# Mutations in a helical minibinder against archaeal ribosomal protein eS24

The starting design is a 94-residue minibinder with four helices, and the model finds no well-defined place for it on its target, the archaeal small ribosomal subunit protein eS24. All structures and effects on binding described here are computed by a structure prediction model, and none has been measured in the laboratory.

Target sequence: MKIEITNQKENPLQSRKEVYFTIDHVGETTPGRNAVAEDIAKKTKSKRDCVVIDNIESLYGIGKSKGYAKVYDSKESAMSYESKYLLKRNGIGVPPPAPKEGAAPGAAPAAAPAPAPKAK

Starting design: SLSYYERELIRLHKKGHRLMLEGKDKEAEKTFKNMRYWVKYHKFSKEFMRDFLKNLEELIDEYLEKVGDYKLYKKYKKMAKEIKEEYEKKIKSQ

Each candidate is made from, and compared with, the parent sequence, meaning the best design up to that point. Mutations are always in the binder, and target residues are labelled as such.

(1) His13Phe + His17Arg + Asn55Ser is predicted to be harmful. Helix 1 trades two histidines for a nonpolar ring and a long cationic side chain, while helix 3 trades an amide for a small hydroxyl. Neither design has a reliable placement, so contacts cannot explain the difference.

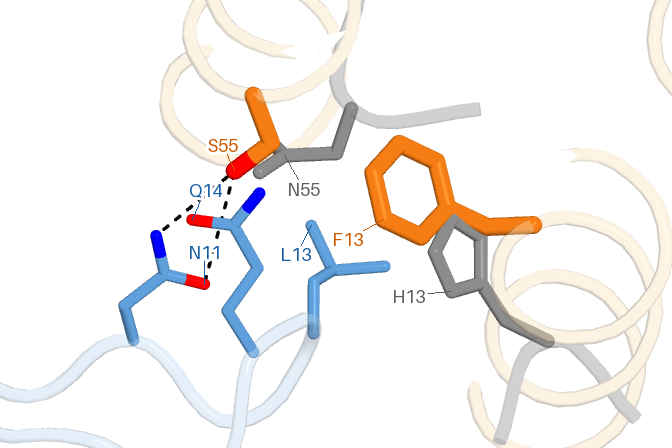
Asn55Ser and His13Phe with target Asn11, Leu13 and Gln14, showing old side chains in gray, new ones in orange and target residues in blue. Only one of the repeated predictions is pictured each time, with dashes for its possible hydrogen bonds; the description keeps to bonds found in a majority of the models.

(2) His13Asn + Lys14Leu + Phe52Asn is expected to reduce affinity. Helix 1 loses a ring and a positive charge, and a large hydrophobic residue on helix 3 becomes small and polar. The binding site remains undefined, and the three effects cannot be separated.

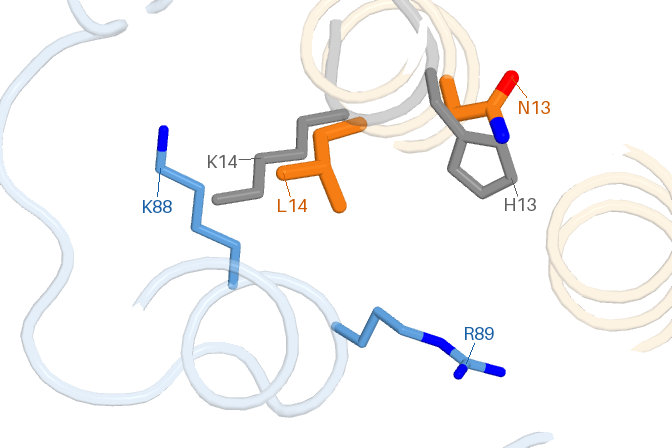
Lys14Leu and His13Asn with target Lys88 and Arg89, the parent superimposed on the candidate's pose.

(3) His17Arg + Glu58Asp + Glu88Arg is less likely to bind, by the model. Arginines on helices 1 and 4 make the binder more positive, and an acid on helix 3 is shortened. The added charge brings no settled interface.

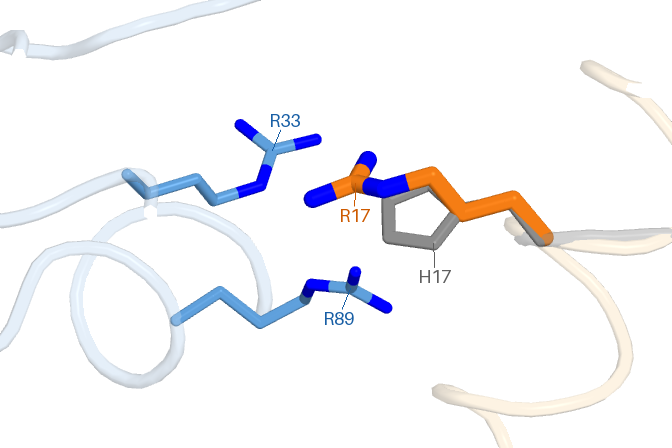
His17Arg with target Arg33 and Arg89, the parent superimposed on the candidate's pose.

(4) Glu65Ile is predicted to destabilize the complex. A branched hydrocarbon replaces a flexible carboxylate on helix 3. The position may prefer a polar residue, though there are no dependable contacts to support this.

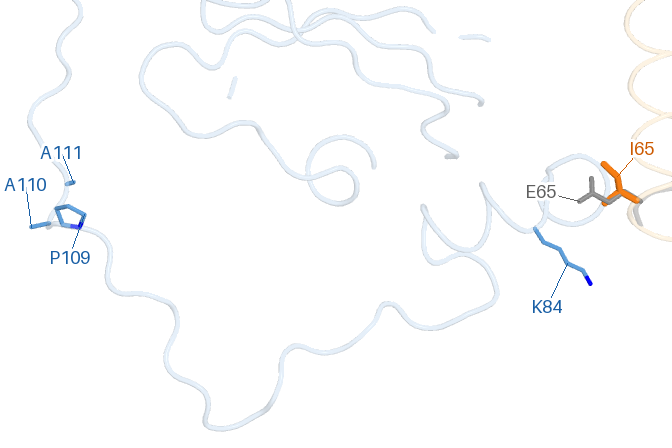
Glu65Ile with target Lys84, Pro109, Ala110 and Ala111.

(5) Leu21Ser is predicted to be harmful. Serine offers less nonpolar surface than leucine and favors a helix less. Either could matter in helix 1, but the uncertain placement leaves the cause open.

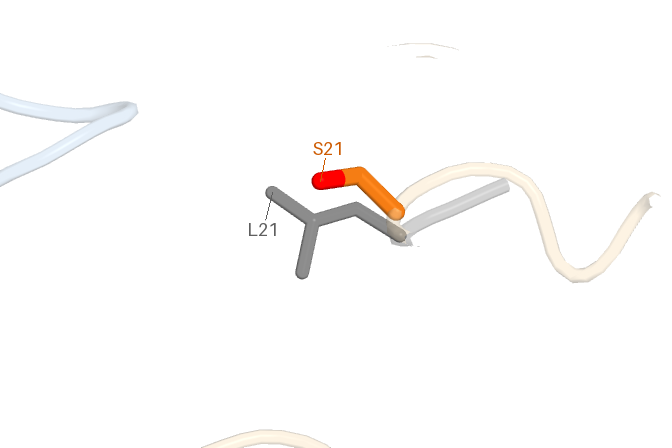
Leu21Ser, the parent superimposed on the candidate's pose, with no target residue near enough to draw.

(6) His17Ile + Asn55Tyr + Glu62His is expected to reduce affinity. Position 17 becomes hydrophobic, while helix 3 gains two rings and loses an acid. The model still cannot place the binder reliably.

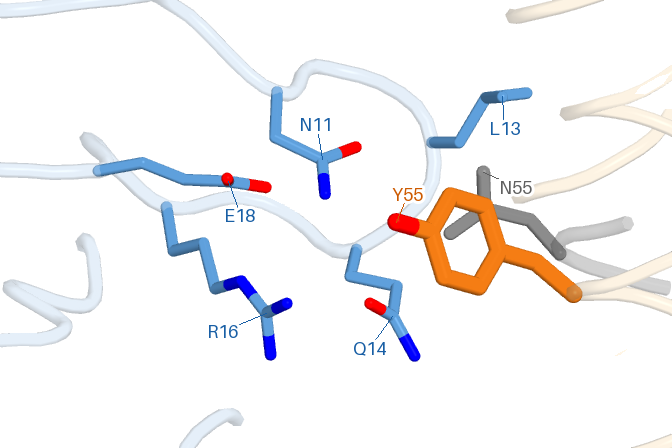
Asn55Tyr with target Asn11, Leu13, Gln14, Arg16 and Glu18.

(7) Ile10Ala + Asn55Leu + Glu65Asp is predicted to destabilize the complex. It trims a hydrophobic side chain on helix 1 and, on helix 3, removes a hydrogen-bonding amide and shortens an acid. No trustworthy contacts indicate which change is costly.

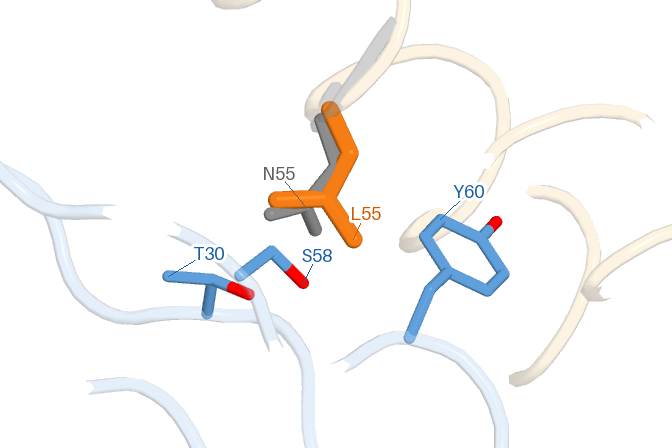
Asn55Leu with target Thr30, Ser58 and Tyr60, the parent superimposed on the candidate's pose.

(8) His13Tyr + Glu65Ile + Lys66Tyr makes binding less likely, by the model. Position 13 gains a phenol ring, and two adjacent charges on helix 3 give way to bulky, uncharged groups. The extra hydrophobic surface yields no defined binding mode.

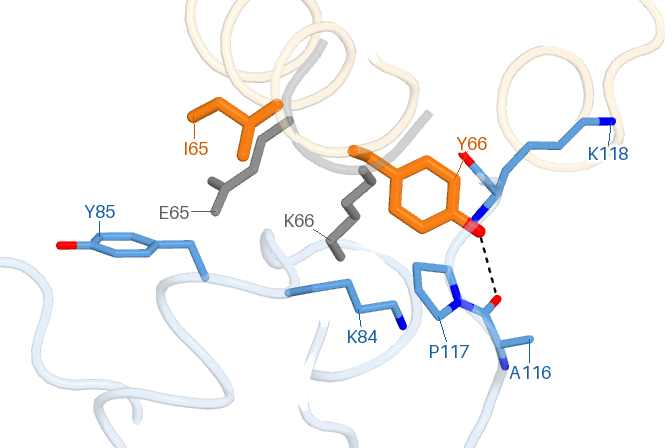
Lys66Tyr and Glu65Ile with target Lys84, Tyr85, Ala116, Pro117 and Lys118, the parent superimposed on the candidate's pose.

(9) His17Asn is predicted to be harmful. The amide is smaller than the imidazole but can still donate and accept hydrogen bonds. With both placements uncertain, the loss has no evident structural cause.

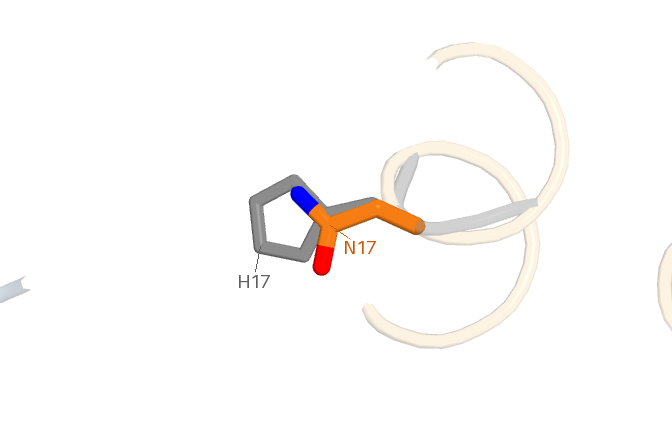
His17Asn, the parent superimposed on the candidate's pose, with no target residue within drawing range.

(10) His17Leu is expected to reduce affinity. Leucine suits a helix, but its side chain cannot form hydrogen bonds. Like the amide before it, it leaves the binder without a clear site.

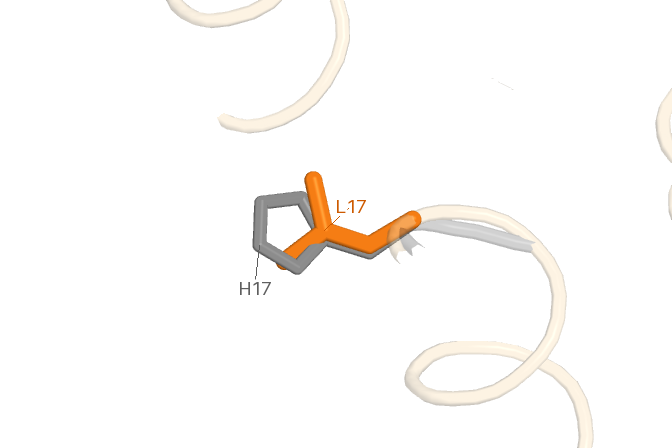
His17Leu, the parent superimposed on the candidate's pose, with no target residue close enough to show.

(11) Phe52Leu is predicted to destabilize the complex. This helix 3 position stays hydrophobic, so the size or flat shape of the ring may matter, an inference from chemistry alone.

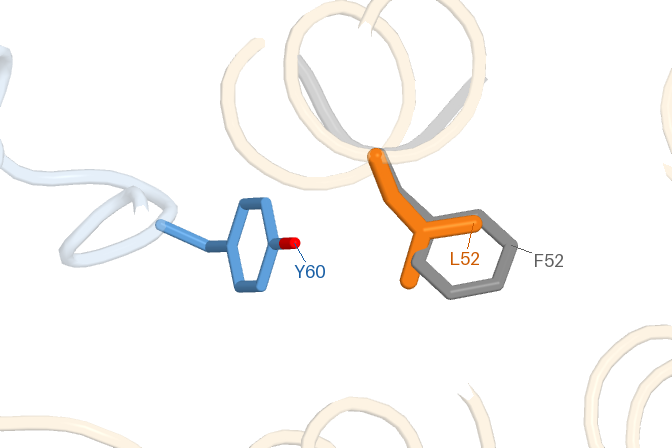
Phe52Leu with target Tyr60, the parent superimposed on the candidate's pose.

(12) His13Ser + Glu58Ala + Glu65His is predicted to be harmful. Position 13 shrinks and helix 3 loses two acids, again without a reliable interface to interpret. The starting design remains the parent sequence.

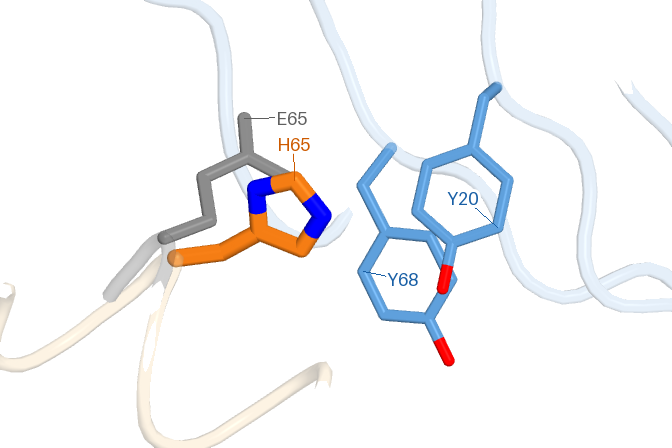
Glu65His with target Tyr20 and Tyr68, the parent superimposed on the candidate's pose.

(13) His13Phe is expected to enhance affinity greatly. The binder now takes a well-defined position, with Phe13 resting against Leu13 in a target loop. A wholly nonpolar ring probably covers this leucine better than the polar imidazole can. In the same arrangement, binder Asn55 also touches target Leu13 and hydrogen-bonds to target Asn11 and Gln14, while binder His17 meets target Ser80 and Tyr81. Candidate 1 also contains Phe13, so His17Arg, Asn55Ser or both evidently cancel its benefit there. His13Phe is carried forward in the new parent sequence.

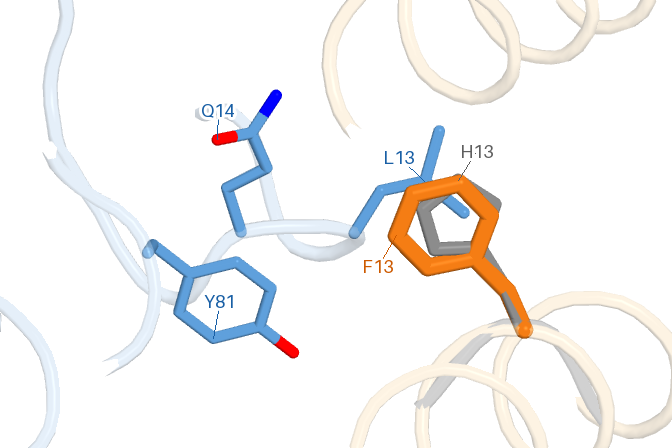
His13Phe with target Leu13, Gln14 and Tyr81, the parent superimposed on the candidate's pose.

(14) Phe13Tyr + Asp51Tyr + Asn55Thr is predicted to destabilize the complex severely. The defined placement is lost, and each mutation alters a contact of the parent. Tyr13 adds a hydroxyl to the ring that covers target Leu13. Tyr51 removes the charge that forms a salt bridge with target Lys9. Thr55 replaces the amide bonded to target Asn11 and Gln14 with a shorter, branched group. Any of these could contribute, and none is kept.

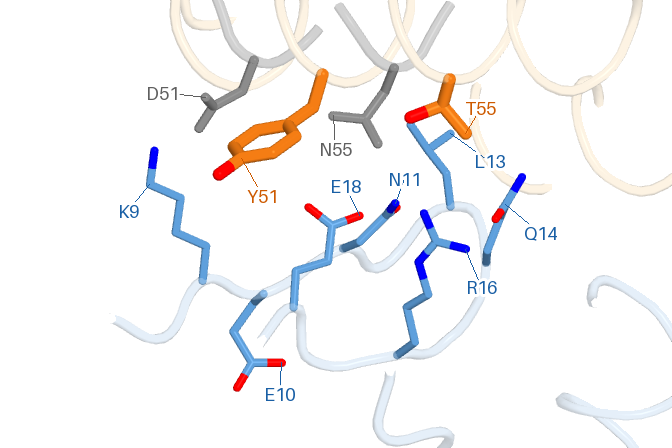
Asn55Thr and Asp51Tyr with target residues including Lys9, Asn11, Leu13 and Gln14.

(15) Gly16Ala + His17Asn + Glu65Asp is predicted to be helpful. Position 16 has no persistent target contact before or after, although alanine may steady helix 1 by replacing a flexible glycine. In the parent, His17 hydrogen-bonds to the backbone of target Ser80 and lies against both that residue and target Tyr81. The smaller Asn17 keeps a hydrogen bond to the serine and the contact with the tyrosine. Glu65 touches target Lys84 and bonds to its backbone, whereas Asp65 bonds to that lysine through its own backbone. Elsewhere, binder Lys14 no longer packs against target Leu13. These contacts do not clearly explain the gain, and no single mutation can be credited. His17Asn is unfavorable alone in candidate 9, so either its effect depends on context or its companions outweigh it. All three enter the parent sequence.

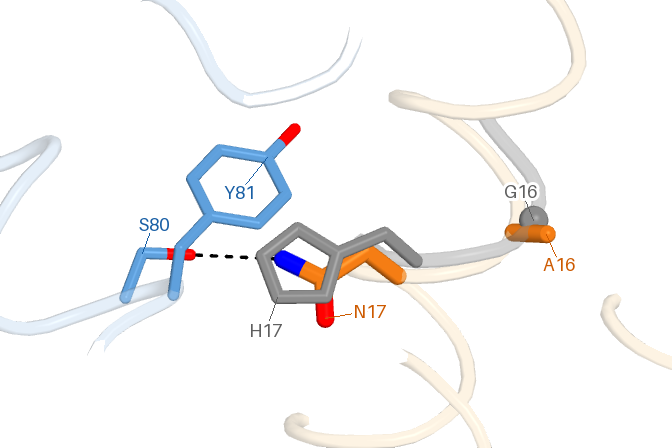
His17Asn and Gly16Ala with target Ser80 and Tyr81.

(16) Phe44Leu + Lys54Arg + Lys92Ala is predicted to be harmless, with no real gain. Position 44, in a loop, and position 92, on helix 4, make no lasting target contact in either design. Lys54 makes none either, but Arg54 brings its positive charge near target Lys9. Any repulsion appears to be small or offset. The parent sequence is retained.

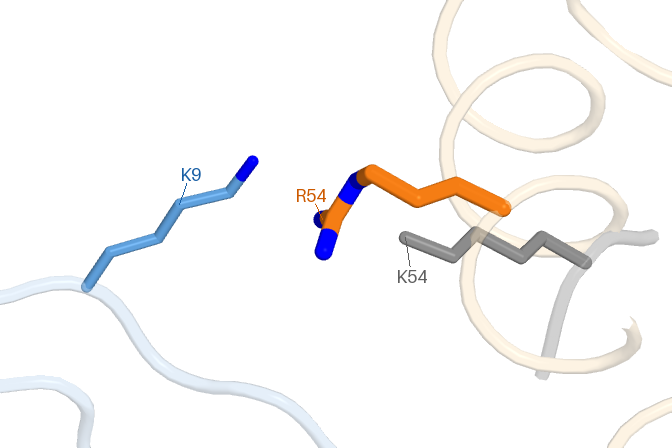
Lys54Arg with target Lys9.

(17) Ile10Val is expected to leave affinity about the same. Isoleucine lies against target Pro12 and Leu13, while valine, one carbon smaller, reaches only the leucine. This suggests that the proline contact is dispensable here. The parent sequence keeps Ile10.

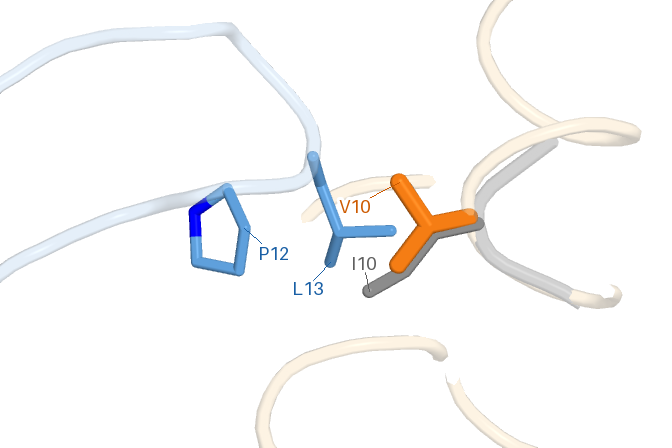
Ile10Val with target Pro12 and Leu13.

(18) Leu2Val + Asn17Tyr + Asn55Leu is far less likely to bind, by the model, which can no longer place the binder with confidence. Leu2, in a loop, only grazes target Pro12 and seems the least likely cause. Tyr17 puts a large ring where a compact amide meets target Ser80 and Tyr81. Leu55 resembles asparagine in shape, but its side chain cannot hydrogen-bond to target Asn11 and Gln14. Crowding and lost hydrogen bonds are both plausible, though neither is tested alone. The mutations are discarded.

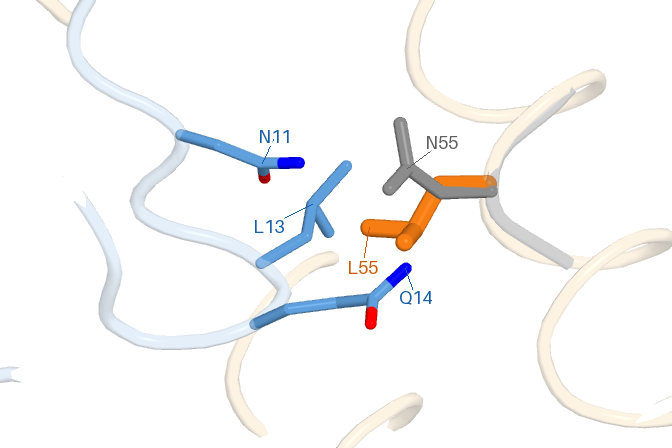
Asn55Leu with target Asn11, Leu13 and Gln14, the candidate superimposed on the parent's pose.

The best design overall is candidate 15, which differs from the start by His13Phe + Gly16Ala + His17Asn + Glu65Asp. It is predicted to be far more likely to bind than the starting design, and its interface is modelled with confidence.

Final design: SLSYYERELIRLFKKANRLMLEGKDKEAEKTFKNMRYWVKYHKFSKEFMRDFLKNLEELIDEYLDKVGDYKLYKKYKKMAKEIKEEYEKKIKSQ

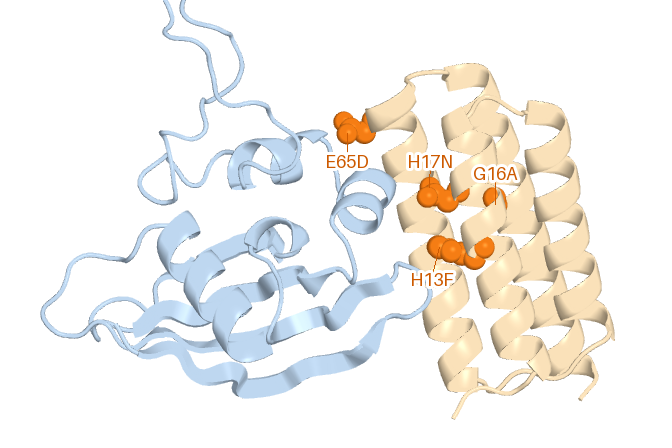
The final complex, with the target in pale blue, the binder in pale orange and the side chains that differ from the start as orange spheres.

The predictions favor a binder whose helices 1 and 3 span two target patches. The first centers on target Leu13, which binder Ile10, Phe13 and Phe52 surround with nonpolar surface. Phenylalanine at position 13 has the clearest support, position 52 prefers phenylalanine to leucine in the starting design, and position 10 tolerates valine. Polar side chains engage the rim of this patch. Binder Asn55 hydrogen-bonds to target Asn11 and Gln14, binder Lys14 bonds to target Ser15 and the Pro12 backbone, and binder Glu58 bonds to target Gln14 and forms a salt bridge with target Arg16.

At the second patch, target Met79 to Lys84, the favored design mixes packing with hydrogen bonds. A compact polar residue at binder position 17 meets target Ser80 and Tyr81, which binder Leu21 and Leu59 respectively also touch. Binder Glu62 rests against target Ser83, the backbone of binder Asp65 bonds to target Lys84, and binder Lys66 bonds to the target backbone at Met79, Ser80 and Glu82.

The predictions disfavor serine at position 21, leucine at 17 and isoleucine at 65, each tested alone only in the starting design. They also disfavor every candidate that replaces Asn55, puts asparagine, serine or tyrosine at 13, or puts arginine, isoleucine or tyrosine at 17, although those changes always come with other mutations.